The target is an S-protein homolog from Solanoideae.

Target sequence: MTNASFWNPAITETFISAISQSTPLLDVHCQSRDDDLGVRTLKPGDKFDFSFHRNFLGTTHFYCNFTWGANTTTFDVYYKHESPCKYTGVIATDLYCTWLIEDYAIYLARTHTPSPQDFVFAYTWV

Starting minibinder: QKYSREMLETLLLVVNQAIMRAQKLLKAQEEAGSGSKKGRKAIKQTKEFLKHSFKRKAQLEAALAQ

Here is the predicted structure of the unmutated complex.
Amino acid sequence: MTNASFWNPAITETFISAISQSTPLLDVHCQSRDDDLGVRTLKPGDKFDFSFHRNFLGTTHFYCNFTWGANTTTFDVYYKHESPCKYTGVIATDLYCTWLIEDYAIYLARTHTPSPQDFVFAYTWV
Amino acid sequence: QKYSREMLETLLLVVNQAIMRAQKLLKAQEEAGSGSKKGRKAIKQTKEFLKHSFKRKAQLEAALAQ
């Protein structure tokens, strides 16, 4: 075993439903090549999270489908190349990606305990 | 179900910042010109985002007033 990256910090994904109505509810379905986390149904105000480490080869890739009635979108919630949730420098500390999902848009904050100012527009339903 | 007041206040702050950023983006997009198909599409997308965001803002303000 000759892997120089024994220190492999955790990545934590958090999803907060801010959908204004409780019918229909928000469904979040996250998966990777090796893991299917199942559909998680969130009431307004609920949250769901999960944590993982990058695999040995650095190929870890999580994507999630978000469905709210007829609205649906799918995007990468972690990917080293093409996600707003990725390391942008030296990999030394845990990465936190908190997604706020509301009626018109999805926002991302890359911090453990985000304040409103930390959220930046990421994706739209429209 | 009702949002908490804290969630409503958070959402309103988030939406207000998104509107401000999109208004600045739109201004820059329009100054760069709308002569290309790519440029016109970008302007249309930014305007649509602003339309929905102002609608959301009004909904949040109404909920906070109750």

Every structure and binding outcome here comes from prediction, and none has been measured.

Q: Does V14E+F49W make the binder stick better to the target?

A: No, predicted binding is worse. In the starting design, V14 on binder helix 1 nestles among target L100, Y107, P116 and F119, while F49 on helix 2 rests against target F121. The candidate cannot be placed reliably, so its contacts are unknown. A charge in a hydrophobic patch could be costly, as could an oversized ring, but the two effects cannot be separated. The starting design remains the incumbent, the one on which further edits are made.

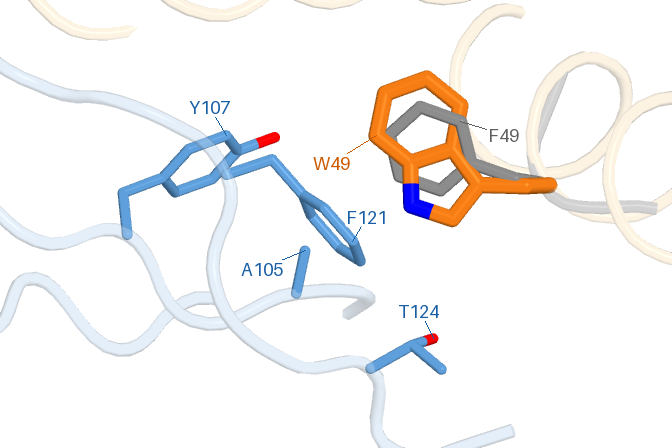
F49W, overlaid on the earlier design's pose, with the old side chain in gray, the new one in orange and target A105, Y107, F121 and T124 in blue. The close-ups each come from a single predicted structure, whose polar contacts are dashed; only those that persist from model to model count as bonds in the text.

Q: Does Y3E+R56A reduce the binder's affinity?

A: Yes, predicted affinity falls. Y3, in the binder's opening loop, hydrogen-bonds to the backbone of target A18, I19 and S20 and lies against P44. R56 on helix 2 forms salt bridges with target E102 and D103. The candidate has no dependable pose, but removing both the ring and the positive charge plausibly loosens two attachments. Neither edit is kept.

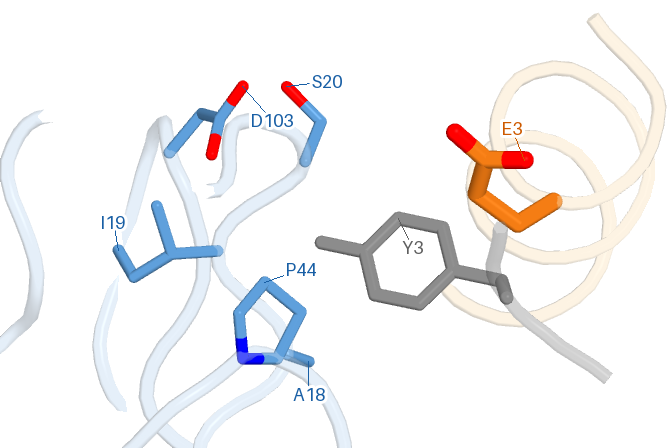
Y3E beside target A18, I19, S20, P44 and D103.

Q: Does the E48T candidate enhance binding?

A: No, computed binding is about the same. Neither glutamate nor threonine at this helix 2 position makes a lasting contact with the target, which probably explains why losing the charge matters so little. E48 stays.

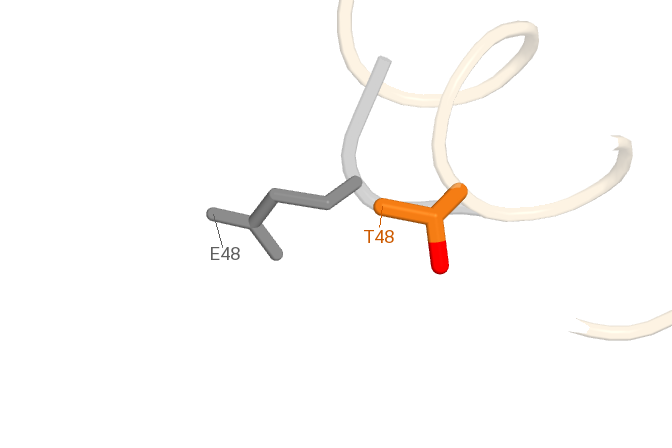
E48T, with no target residue near enough to draw.

Q: Would you expect K55I to make the binder hold more tightly?

A: Predicted binding stays roughly where it was. K55 on helix 2 only grazes target Y104, and isoleucine finds no consistent partner. A hydrophobic side chain seems to offer little without a surface to cover. The incumbent stands.

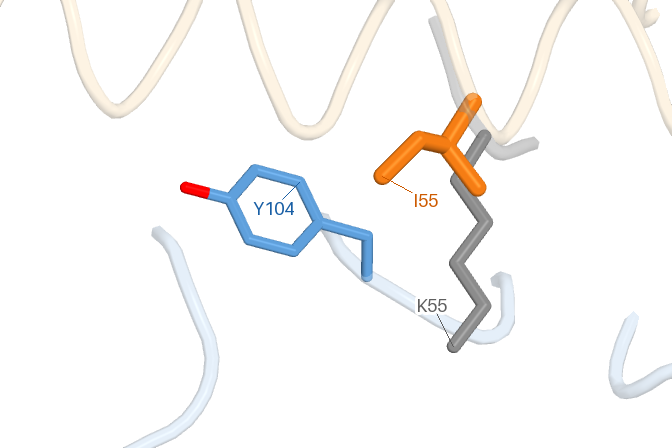
K55I near target Y104.

Q: Does K2I lower affinity for the target?

A: No, affinity is predicted to rise. Lysine at this loop position has no stable contact, whereas isoleucine settles against target S20, Q21 and P44. Its branched, nonpolar side chain probably extends the patch that binder Y3 already covers. The K2I candidate becomes the incumbent.

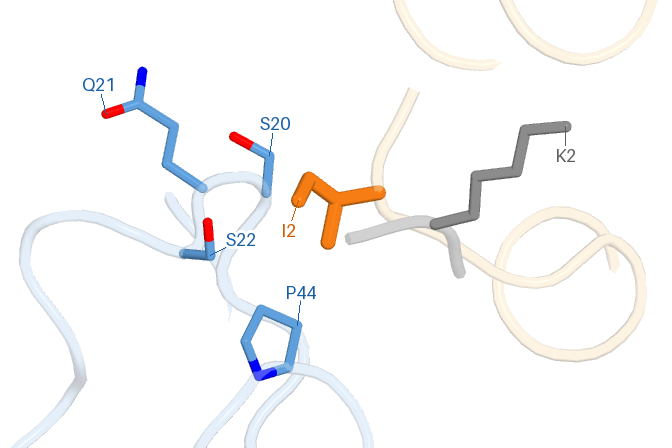
K2I with target S20, Q21, S22 and P44.

Q: Does the R21I candidate strengthen binding?

A: No, modelled binding is far weaker. In the incumbent, R21 on helix 1 just brushes target Q117, F119 and V120, although in the starting design it hydrogen-bonds to the F119 backbone. With isoleucine, no trustworthy pose emerges. Such light contacts hardly explain so large a loss, but arginine's reach and its ability to donate hydrogen bonds may matter, and isoleucine's side chain has neither. R21 stays.

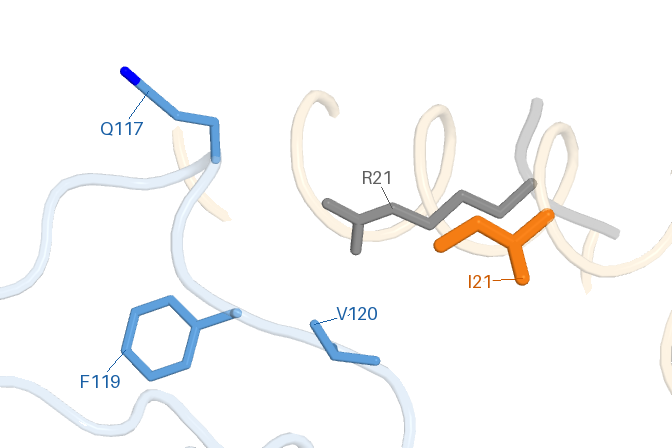
R21I with target Q117, F119 and V120.

Q: What about T10F+H52I: does the binder stick better?

A: Yes, predicted binding improves greatly. T10 on helix 1 touches only target P116, while phenylalanine spreads across S115, P116 and F119. On helix 2, I52 meets target Y104, where the incumbent's histidine has no steady contact. Binder I2 also gains a backbone-to-backbone hydrogen bond with target S20. An aromatic ring is a natural partner for proline and phenylalanine, though this pair alone cannot tell us which edit earns the gain. Both are carried forward.

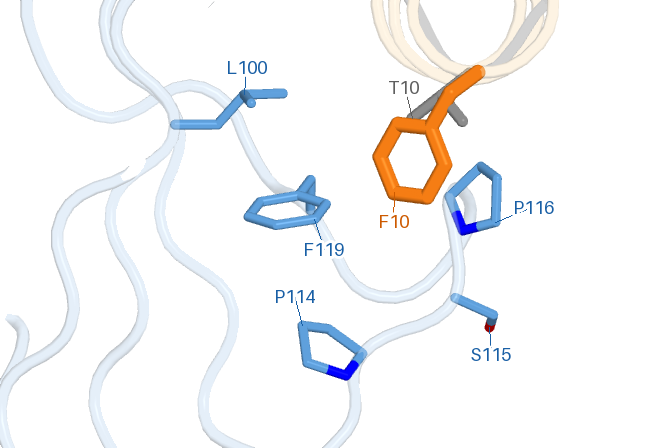
T10F among target L100, P114, S115, P116 and F119.

Q: Does Q17F cost the binder affinity?

A: No, computed affinity increases. At this helix 1 position, glutamine and phenylalanine both lie against target Q117, so no new partner accounts for the gain. Perhaps the flat, rigid ring covers that residue better than a flexible amide side chain does. F17 joins the incumbent.

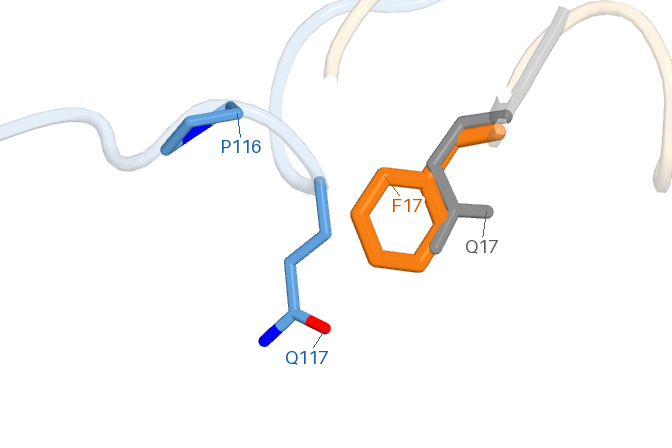
Q17F beside target P116 and Q117.

Q: Does the F17L+R21D candidate enhance binding?

A: No, it is predicted to reduce binding. Leucine keeps the contact with target Q117. However, the incumbent's R21 hydrogen-bonds to the backbone of target Q117 and F119, and aspartate loses touch with the target. A short, negative side chain cannot donate to backbone carbonyls, which is a likely cause, although losing the ring at 17 may contribute. Both edits are dropped.

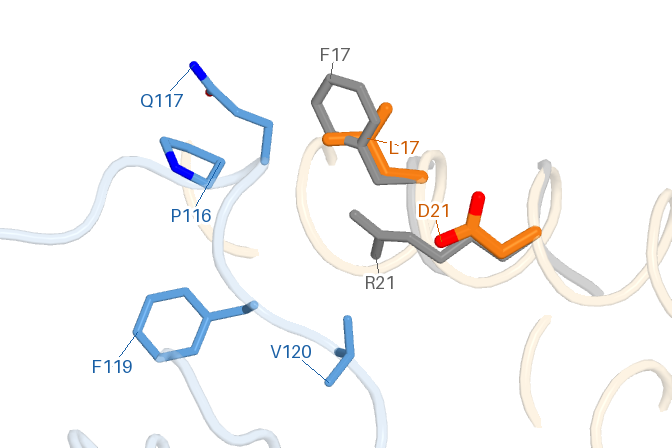
F17L+R21D with target P116, Q117, F119 and V120.

Q: Does F10I give the binder a better grip?

A: No, modelled binding gets worse. Isoleucine retains target P116 but gives up S115 and F119, and binder L11 loses its contact with target L100. Being hydrophobic is apparently not enough at position 10, where the breadth of the ring seems to count. F10 stays.

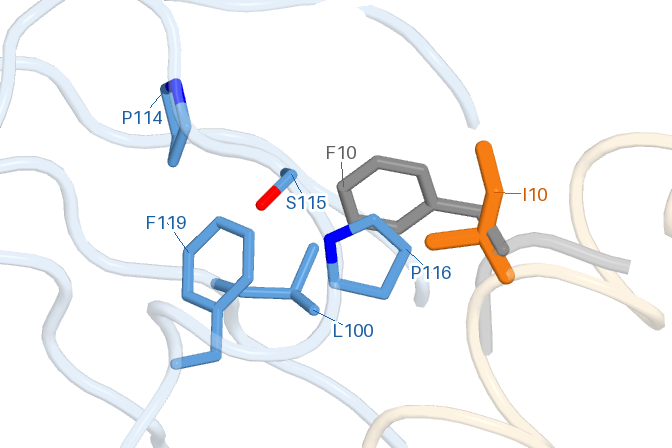
F10I among target L100, P114, S115, P116 and F119.

Q: Does M7T+F10M reduce affinity?

A: Yes, affinity is expected to drop. M7 on helix 1 leans on target A18, a contact the shorter threonine does not keep. Methionine at 10 meets target L100 in place of S115, P116 and F119, and binder L11 again parts from L100. This fits a preference for a ring at 10, but either edit could be responsible. The incumbent is unchanged.

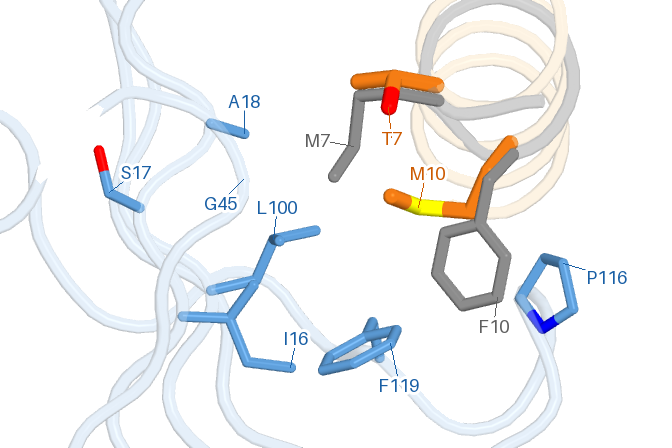
M7T+F10M with target I16, S17, A18, G45, L100, P116 and F119.

Q: Does the L13W candidate improve binding?

A: No, predicted binding is essentially unaltered. Leucine and tryptophan at this helix 1 position both sit against target P116. The much larger side chain reaches no additional partner, so its bulk appears to buy nothing. The edit is not kept.

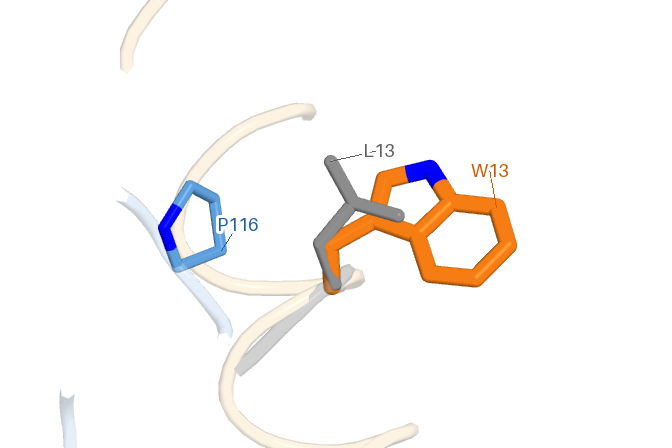
L13W beside target P116.

Q: In your view, does L13G+I52H make the binder stick better?

A: Yes, computed binding improves. Glycine scarcely reaches target P116, while the restored H52 rests on target Y104, which I52 no longer touches consistently in the incumbent. Contacts shift elsewhere too. Binder Y3 gains a hydrogen bond to the backbone of target I19 and a contact with P44, and binder A18 meets target Y107. In exchange, target S20 loses its backbone bond with binder I2 and its packing with Y3, and binder R56 leaves target Y104. The binder may be settling into a somewhat different seat, though the pair leaves open which edit drives that. Both enter the incumbent.

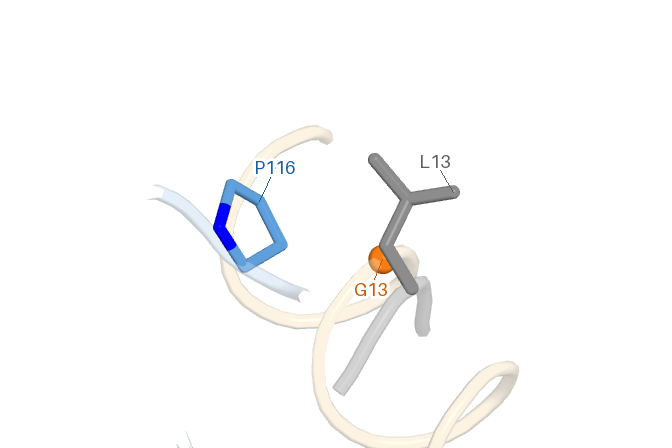
L13G beside target P116.

Q: Does V15L weaken affinity for the target?

A: No, predicted affinity holds about steady. V15 on helix 1 has no regular partner, and leucine only skims target Y107. Meanwhile, binder R56 trades a hydrogen bond to the backbone of target A18 for contact with S20. Position 15 seems to lie at the margin of the interface, and V15 stays.

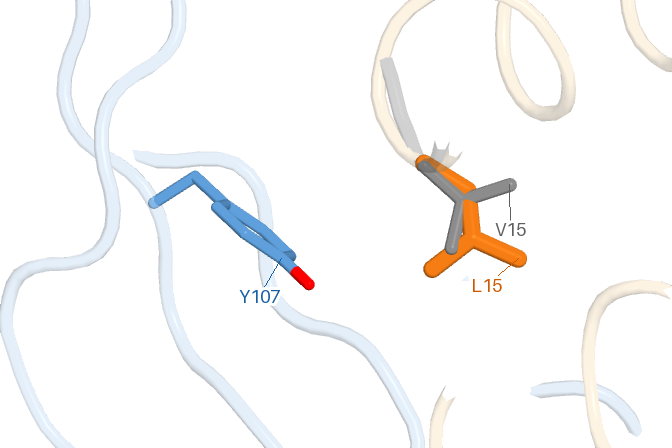
V15L near target Y107.

Q: Does the F17S+R21N candidate enhance binding?

A: No, it reduces modelled binding. Serine makes only glancing contact with target P116 and Q117, where the ring lay against Q117. Asparagine loses arginine's hydrogen bonds to the backbone of target Q117 and F119. It can donate such bonds in principle, so it is probably too short. The blame cannot be divided between the edits, and neither is kept.

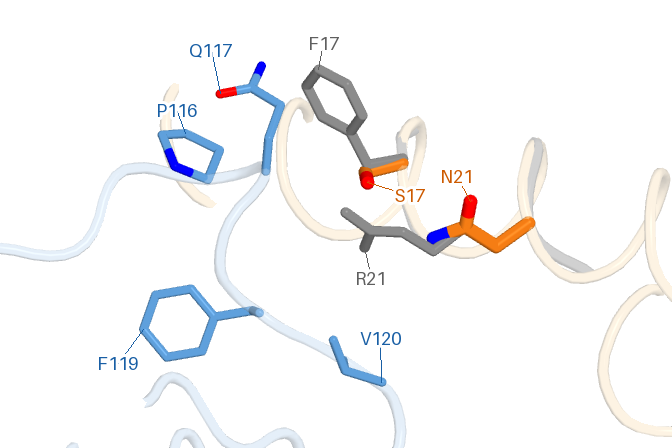
F17S+R21N with target P116, Q117, F119 and V120.

Q: Does F10Y help the binder hold on?

A: No, binding is predicted to stay about level. Tyrosine preserves the contacts with target S115, P116 and F119 and adds a hydrogen bond to the backbone of P114. That bond may only repay the cost of taking the hydroxyl away from water. Either ring appears to serve, and the incumbent keeps F10.

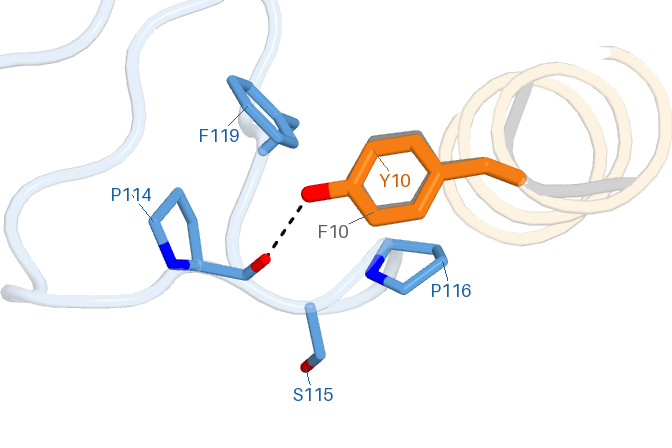
F10Y with target P114, S115, P116 and F119.

Q: Does G13L reduce the binder's affinity?

A: Yes, computed affinity decreases. Leucine restores packing against target P116, and binder I2 and Y3 regain contacts with target S20, including a hydrogen bond from Y3 to its backbone. Yet Y3 loses target P44, and binder F49 loses target Y107. Because H52 is unchanged, this candidate isolates a benefit of glycine. One reading is that a bulky side chain here, whether leucine or tryptophan, keeps the binder from its more favorable seat. G13 stays.

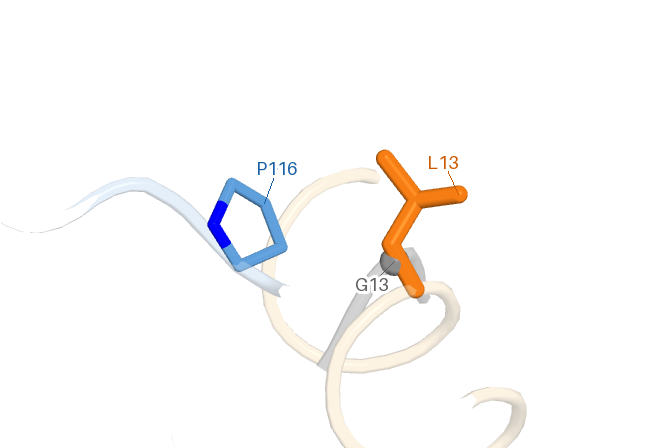
G13L beside target P116.

The best design overall is the incumbent carrying K2I+T10F+L13G+Q17F. It is predicted to bind far better than the starting design, and its interface is modelled with confidence.

Final sequence: QIYSREMLEFLLGVVNFAIMRAQKLLKAQEEAGSGSKKGRKAIKQTKEFLKHSFKRKAQLEAALAQ

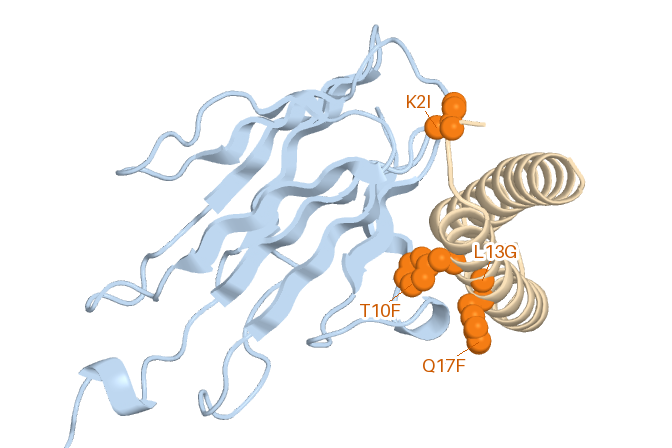
The whole final complex, with the target in pale blue, the binder in pale orange and side chains that differ from the start as orange spheres.

What, then, does this target want from a binder? Along helix 1, the predictions favor phenylalanine or tyrosine at 10 to cover target S115, P116 and F119, glycine at 13, and phenylalanine at 17 against target Q117. They also favor arginine at 21, long enough to hydrogen-bond to the backbone of target Q117 and F119. Between these, the binder's nonpolar L11, V14 and A18 cover the patch around target L100 and Y107, though none is tested alone.

In the binder's opening loop, the favored design has a hydrophobic I2 against target Q21 and P44, and an aromatic Y3 along target A18, I19 and P44. On helix 2, it sets F49 against target Y104, Y107 and F121, H52 against Y104, and a positive R56 opposite target E102. The evidence for binder positions 3, 49, 52 and 56 comes from contacts and paired edits, so their individual worth is less certain.

The predictions argue against isoleucine at 10 or 21 and against restoring leucine at 13. More tentatively, since the edits come in pairs, they disfavor acidic residues at 3, 14 or 21, methionine at 10, and shorter side chains at 17 and 21. The edits tried at the peripheral positions 15, 48 and 55 make little difference to predicted binding.